A tyrosine at the start of a helix sits amid the binding site on the molybdenum cofactor carrier from Planctomycetia, with loops rich in charged residues around it. The binder is a nanobody. All structures and outcomes here are computed predictions, and none has been tested by experiment.

Target sequence: MRLVRVISGGQTGADRAALVAAKAAGLATGGWMPKGFLAHDGERPEFASLYGLREHESPRYPPRTALNVKESDATLRFATDWASPGEALTLKMIERYGRPHLDVTPGRGETVATVVEWLRHHDPHVLNVAGNSERTSPGIEAFVTAFLADVFAQLVRPI

Starting nanobody: EVQLVESGGRLVRTGGSLRLSCAASGLIGDMDFFSWFRQAPGKEREVVADIVFKRGITWHADFVKGRFTISRDNAKNTVYLQMNSLKPEDTAVYYCARGGVYLTPSDFHWGQGTQVTVSS

Co-folded model of the target and the binder:
């Protein structure tokens, strides 16, 4: 009910999936990207108008990752490789800013119902979504898009 | 393994110009970046400029904007720092560093440094 915005870093994989699914569900989108709207599949300046993403002055990822955690109330993460440099960085920022987080490994015990319960419990206004890129975890973008579509469909339905 | 060789540091007069070079060995990935850092005597190392090598996306610290320009030559695997309008405050050891866009300076590969001295 309080959830109004889903943000991410705009990278392929979990980040991109979150923007696609949130927009399709009628939620606002946003987040910070590196200078140049840098992503693994190219520079994405169209994401400013399409998703409301903002460009950090640094071309490096750590500053925009820090802002996405800091400027959200909770972080939801999707990964099959939790030891990747991107996931290590995001966890460090979650701990630094003391934000609640939930980690979802595709095909492991965390279900749509589990995530809906977690979101209802923490009731964030702004949800940050992070996780593996498509480069690190091929197929994760499609999985997370479908998964989050189901999550958001359950959240917007009244009891 | 990755090696970085800086060159071009020397003594120049105030208002002068100088170009530093950093030659990198090995393959450069599409998300690899290079930085110039500097360290003046008694001061901490500070970032001067960044470049995402394959993409050409750059950043410059405010204290060098309009005076210094980072660039690269893809064919030579070399990064440059063009330094114009040099001031005595620019006197430092200049380091080339290489990392990925996800890494922090503690995980970078560092060159040995090249001394730039700007005389009055």
């Amino acid at each position: 009910m309080r959830l109004v915005r889903v943000i991410s870093g705009g990278q392929t994989g979990a980040d991109r999936a979150a923007l696609v699914a949130a927009k399709a569900a009628g939620l606002a989108t946003g987040g910070w990207m590196p200078k140049g709207f840098l992503a693994h599949d190219g520079e994405r300046p169209e994401f400013a108008s399409l998703y409301g993403l903002r460009e950090h002055e640094s071309p490096r990822y750590p500053p925009r990752t820090a802002l996405n955690v800091k400027e959200s109330d909770a972080t939801l993460r999707f990964a099959t490789d939790w030891a990747s440099p991107g996931e290590a960085l995001t966890l460090k920022m979650i701990e630094r800013y003391g934000r609640p987080h939930l980690d979802v490994t595709p095909g492991r015990g965390e279900t749509v119902a589990t995530v809906v319960e977690w979101l209802r419990h923490h009731d964030p206004h702004v949800l940050n979504v992070a996780g593996n890129s498509e480069r690190t975890s091929p197929g994760i973008e499609a999985f997370v898009t479908a998964f989050l579509a189901d999550v958001f469909a359950q959240l917007v339905r009244p009891i | 393994e990755v090696q970085l060789v800086e060159s071009g540091g020397r003594l120049v007069r105030t208002g002068g110009s100088l170009r530093l070079s950093c030659a990198a060995s090995g393959l450069i990935g599409d998300m690899d970046f290079f930085s110039w850092f500097r360290q003046a005597p008694g001061k901490e190392r500070e970032v001067v400029a960044d470049i995402v090598f394959k993409r050409g996306i750059t950043w410059h610290a405010d204290f060098v904007k309009g005076r210094f320009t980072i660039s690269r030559d893809n064919a030579k695997n070399t990064v440059y720092l063009q330094m114009n309008s040099l001031k005595p405050e620019d006197t430092a050891v200049y380091y080339c560093a290489r990392g990925g866009v996800y890494l922090t300076p503690s995980d970078f590969h560092w060159g040995q440094g090249t001394q730039v001295t700007v005389s009055s």

Numbering runs sequentially along each chain and follows no antibody scheme. Each candidate is compared with the parent sequence, the best design so far.

The first candidate is V101F, in CDR3. Binder Val101 rests against target Tyr61, and their backbones share a hydrogen bond. Predicted affinity following V101F turns out far lower. No reliable bound arrangement emerges, perhaps because the ring is too bulky for this spot.

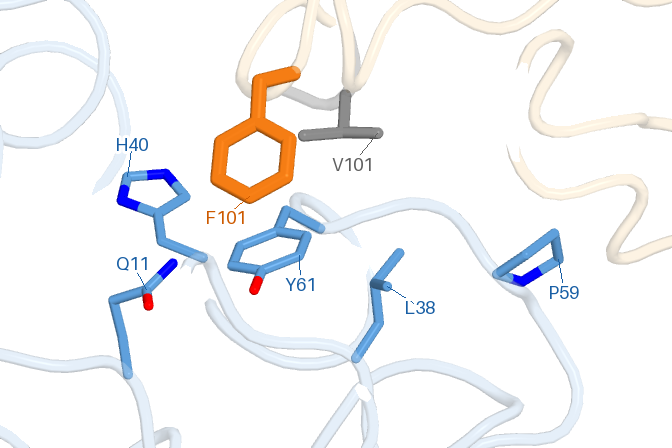
V101F, with the old side chain gray, the new one orange, and target Gln11, Leu38, His40, Pro59 and Tyr61 blue. Throughout, dashed lines are the polar contacts of just the one model drawn; a bond that most other predictions lack is treated as absent in the text.

D30S replaces the CDR1 aspartate that forms a salt bridge with target Arg135. Following the swap, the modelled complex is much less stable. The nanobody cannot be placed with confidence, which suggests that a neutral hydroxyl is a poor substitute for the negative charge.

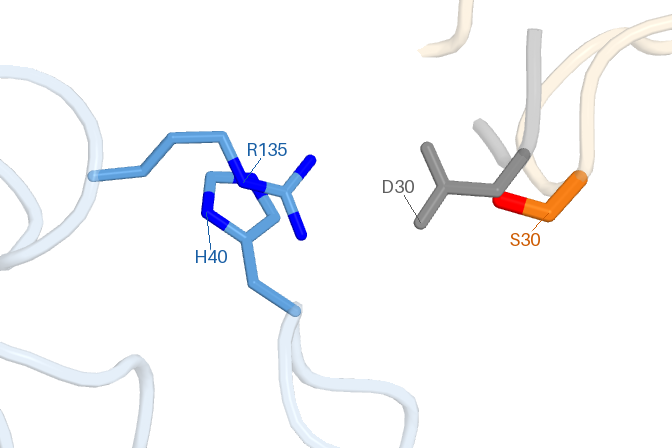
D30S beside target His40 and Arg135.

T58A changes a CDR2 threonine whose backbone hydrogen-bonds to target Lys35. Given this swap, the binder is expected to bind worse. Its placement becomes uncertain. Alanine has the same backbone groups, so the contacts do not explain the loss.

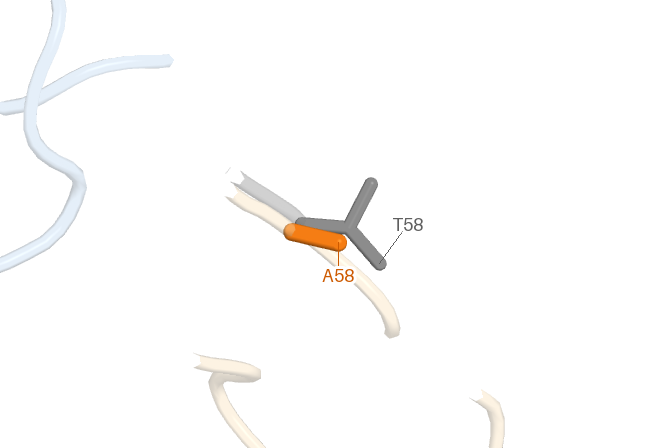
T58A, with no target residue near enough to be drawn.

F108W enlarges a CDR3 ring that only grazes target Arg60. With this swap, predicted binding suffers. There is no dependable complex to inspect, though the larger indole may be hard to accommodate.

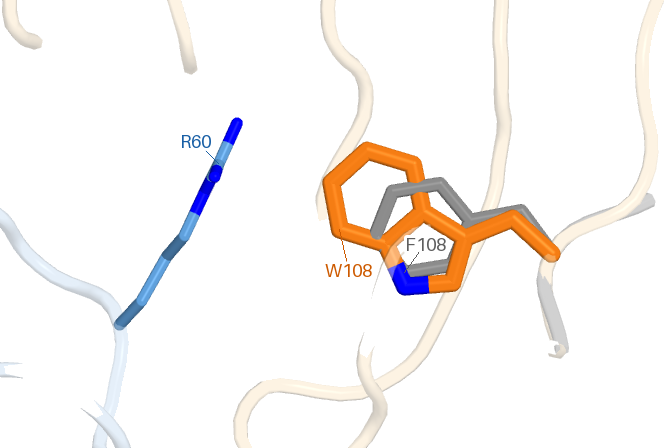
F108W next to target Arg60.

T104E puts an acid in CDR3, where threonine lightly brushes target Arg60 and Pro62. This candidate is predicted to bind more strongly than the parent sequence. Glu104 forms a salt bridge with Lys92 on a target helix, and binder Trp59 gains contact with target Glu57. Glutamate probably helps by bringing both reach and a complementary charge. T104E is carried forward.

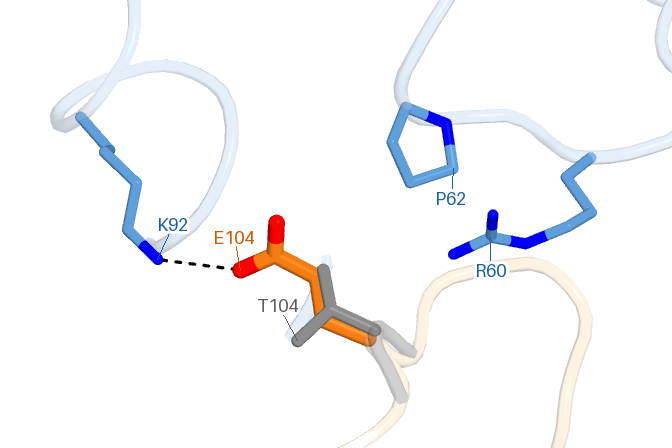
T104E among target Arg60, Pro62 and Lys92.

R55V shortens a CDR2 arginine that lies against target Leu38, hydrogen-bonds to the Ala39 backbone and pairs with Glu43. Computed affinity turns out far lower. No convincing binding mode remains, plausibly because valine has neither the length nor the charge to serve this loop.

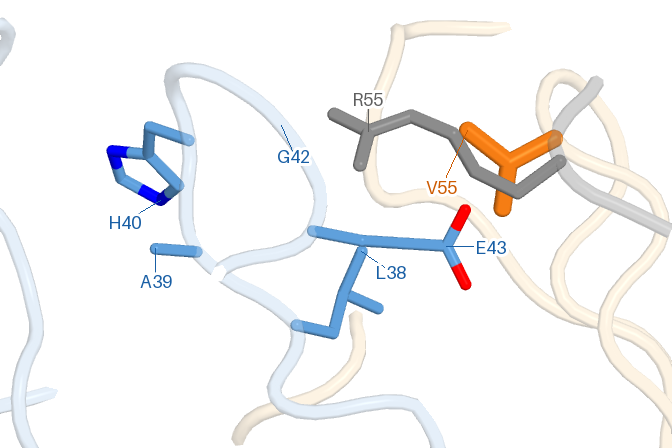
R55V with target Leu38, Ala39, His40, Gly42 and Glu43.

I57K adds a charge in CDR2, where isoleucine nestles against target Lys35, Glu43 and Pro59. Following the swap, the complex is predicted to be much less stable. Its geometry is unresolved. Isoleucine likely suits the nonpolar parts of these side chains, whereas a lysine could be repelled by Lys35.

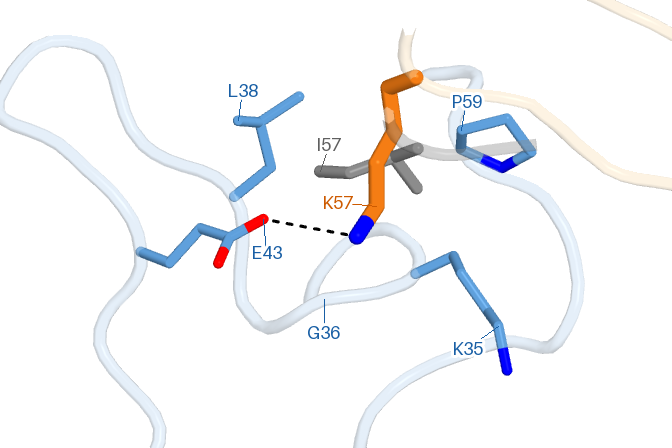
I57K near target Lys35, Gly36, Leu38, Glu43 and Pro59.

F108W comes up again, now in the parent sequence carrying Glu104, where Phe108 still only skims target Arg60. Given tryptophan, this binder is expected to bind far worse. Again no trustworthy placement results, consistent with limited room for the bigger ring.

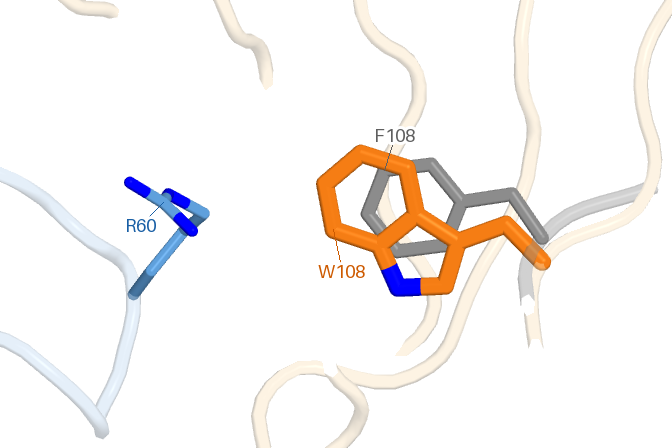
F108W alongside target Arg60.

Y102E exchanges a CDR3 aromatic for an acid. In the current parent sequence, Tyr102 hydrogen-bonds to target Gln11 and touches Tyr61, Pro85 and Gly86. Here, modelled binding improves. Glu102 stays against target Tyr61 and hydrogen-bonds to the Gly86 backbone, while the Gln11 bond and the salt bridge from binder Arg55 to target Glu43 disappear. Carboxylates suit the exposed backbone amides near the start of a helix, which may explain the net gain. Y102E joins T104E in the parent sequence.

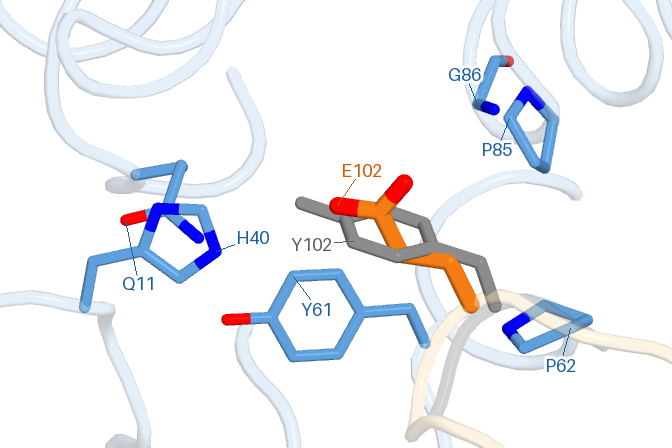
Y102E amid target Gln11, His40, Tyr61, Pro62, Pro85 and Gly86.

F33V trims a CDR1 phenylalanine that leans on target Arg60. This candidate is a keeper, predicted to bind far better. Val33 still touches Arg60, which now also gains a hydrogen bond with binder Ser35, a salt bridge with Asp50 and firmer contact with Phe108. The arginine gives up its bond to the backbone of binder Leu103. The likely reading is that the ring had kept it from reaching these polar partners. The parent sequence becomes F33V+Y102E+T104E.

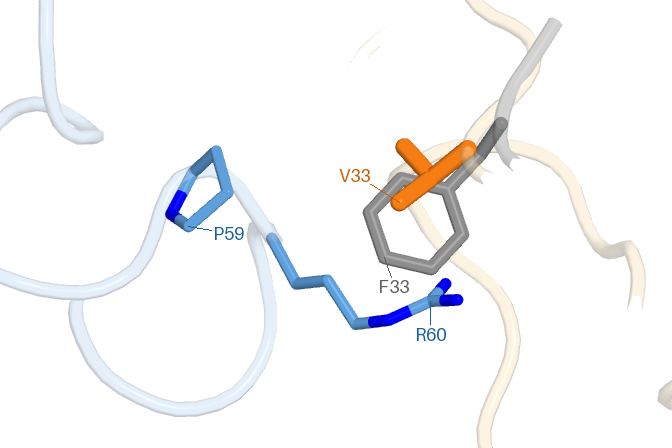
F33V with target Pro59 and Arg60.

M31N places a short amide in CDR1, where methionine fits against target Leu38, His40 and Tyr61. Predicted affinity turns out much lower. Asn31 makes only glancing contact with target His40 and Arg135. Binder Asp30 loses its salt bridge, and Val52 and Ile57 part from target Leu38 and Glu43, respectively. Binder Trp59 picks up target Ser58, and target Glu57 pairs with binder Lys65 but also nears the like-charged Asp62. Losing a hydrophobic anchor seems to let the interface shift.

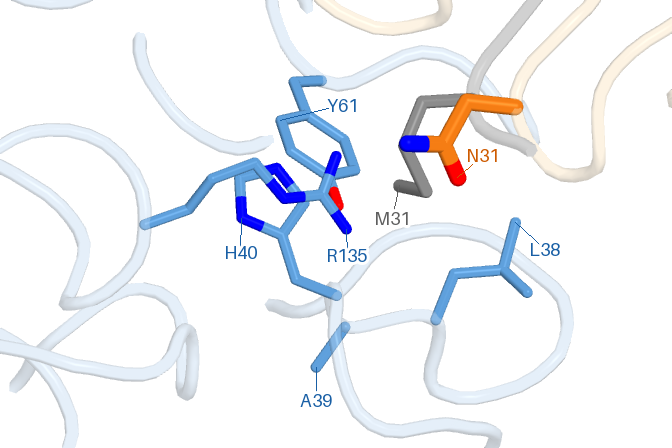
M31N facing target Leu38, Ala39, His40, Tyr61 and Arg135.

D30K reverses the charge of the binder aspartate paired with target Arg135. Following the swap, the computed complex is less stable. Lys30 finds no lasting partner on the target. As with serine, the missing salt bridge is the probable cause.

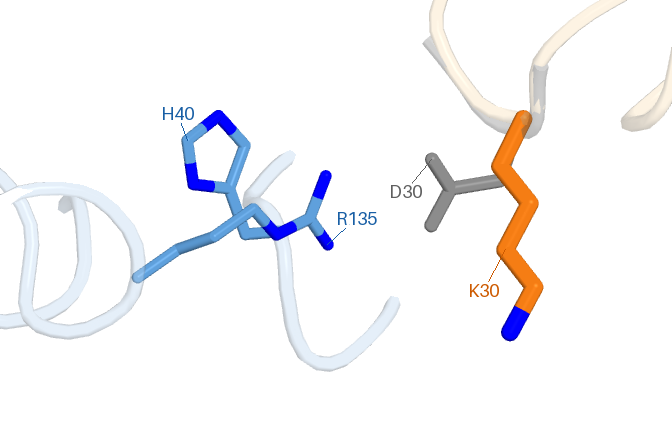
D30K near target His40 and Arg135.

R55K trades one base for another at a binder position that now contacts only target Leu38. Given lysine, the binder is expected to bind about the same, and the parent sequence keeps arginine. Lys55 also lies against Leu38, so its flexible carbon chain apparently does the same job.

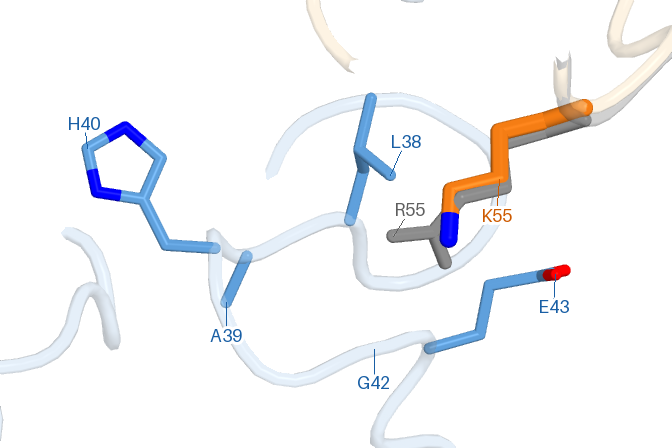
R55K beside target Leu38, Ala39, His40, Gly42 and Glu43.

V101L adds a carbon to the binder valine that sits on target Tyr61 and bonds to its backbone. With leucine, predicted binding suffers greatly. Leu101 keeps both interactions and reaches target Leu38, and binder Arg55 regains its bridge to target Glu43. However, binder Met31 loses touch with Tyr61, suggesting that the extra bulk displaces a valuable neighbor.

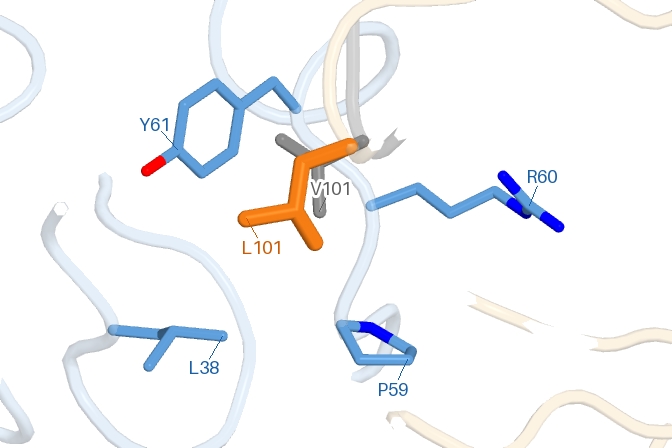
V101L among target Leu38, Pro59, Arg60 and Tyr61.

R55Y sets an aromatic ring where the binder arginine meets target Leu38. This candidate is expected to show much weaker binding than the parent sequence. The nanobody docks differently, with Tyr55 against target Lys92. Taken with valine and lysine, this suggests that the original arrangement prefers a long, flexible, positive side chain.

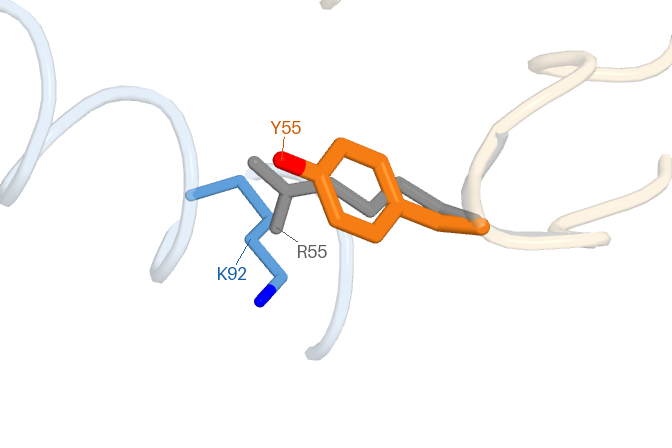
R55Y with target Lys92, the old binder laid onto the new pose.

G99D adds an acidic side chain to a CDR3 glycine whose backbone hydrogen-bonds to target Arg60. This one is dropped, as it is predicted to bind far worse. No well-defined complex forms despite the complementary charge. The position may lack room for a side chain, or may need glycine's backbone freedom.

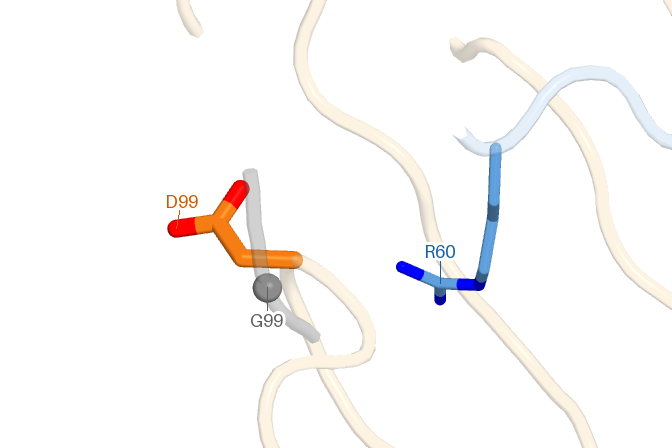
G99D by target Arg60, the variant laid onto the earlier design's pose.

M31G removes the binder side chain that spans target Leu38, His40 and Tyr61. Modelled affinity turns out far lower. Gly31 holds no persistent contact, binder Asp30 loses target Arg135, and binder Glu104 slips off target Pro62 and Leu89. New contacts from binder Arg55, Ile57 and Gly100 to target Glu43, Leu38 and Arg60, respectively, apparently cannot compensate. Like asparagine, glycine points to methionine as an anchor that also positions Asp30.

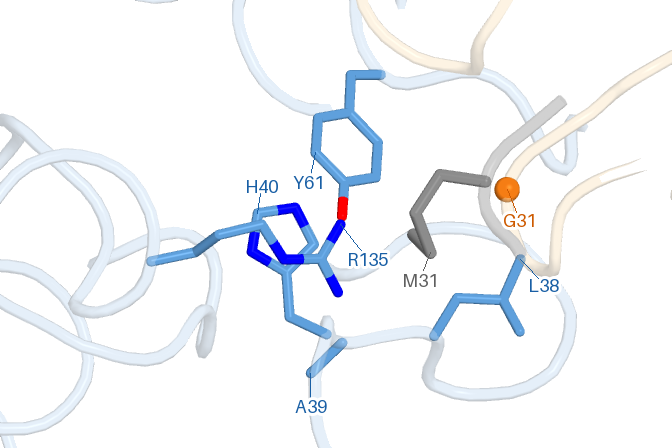
M31G with target Leu38, Ala39, His40, Tyr61 and Arg135.

V101F is now applied to the parent sequence carrying F33V+Y102E+T104E, where Val101 retains its packing and backbone bond with target Tyr61. Following the swap, the predicted complex is far less stable. Phe101 preserves both and adds target Leu38. The backbone of binder Val33 bonds to target Arg60, and binder Arg55 pairs with target Glu43. Yet binder Met31 comes away from both Leu38 and Tyr61. As with leucine, crowding the methionine seems to cost more than the new contacts return.

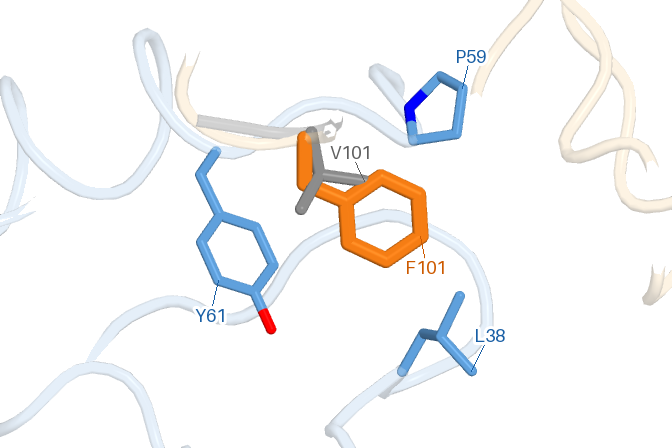
V101F against target Leu38, Pro59 and Tyr61.

The best design overall is F33V+Y102E+T104E. It is predicted to bind far better than the starting nanobody, and its interface is modelled with confidence.

Final sequence: EVQLVESGGRLVRTGGSLRLSCAASGLIGDMDVFSWFRQAPGKEREVVADIVFKRGITWHADFVKGRFTISRDNAKNTVYLQMNSLKPEDTAVYYCARGGVELEPSDFHWGQGTQVTVSS

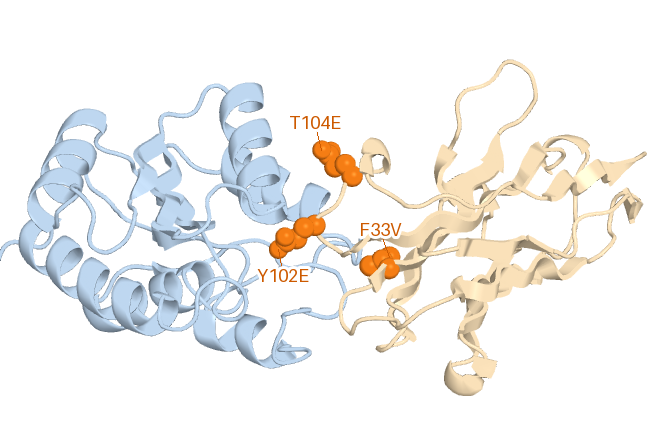
The whole final complex, with the target pale blue, the binder pale orange and the side chains changed by F33V+Y102E+T104E as orange spheres.

Against this target, the predictions favor a snug hydrophobic center, with binder Met31 lying across target Leu38, His40 and Tyr61, and a compact Val101 bonded to the Tyr61 backbone. Around it they favor acids: binder Asp30 for target Arg135, Glu104 for Lys92, and Glu102 for the Gly86 backbone. Target Arg60 appears best served by a small hydrophobic residue at binder position 33, leaving access to Ser35, Asp50, Phe108 and the Gly99 backbone. In CDR2, the preference is for arginine or lysine at 55, a nonpolar isoleucine at 57 and, for unclear reasons, threonine at 58.

The predictions disfavor extra bulk at binder positions 101 and 108, aspartate at 99, a short or polar residue at 31, loss of the acid at 30, valine or tyrosine at 55, and lysine at 57. An added contact seems to be worth little if it pushes Met31 out of place.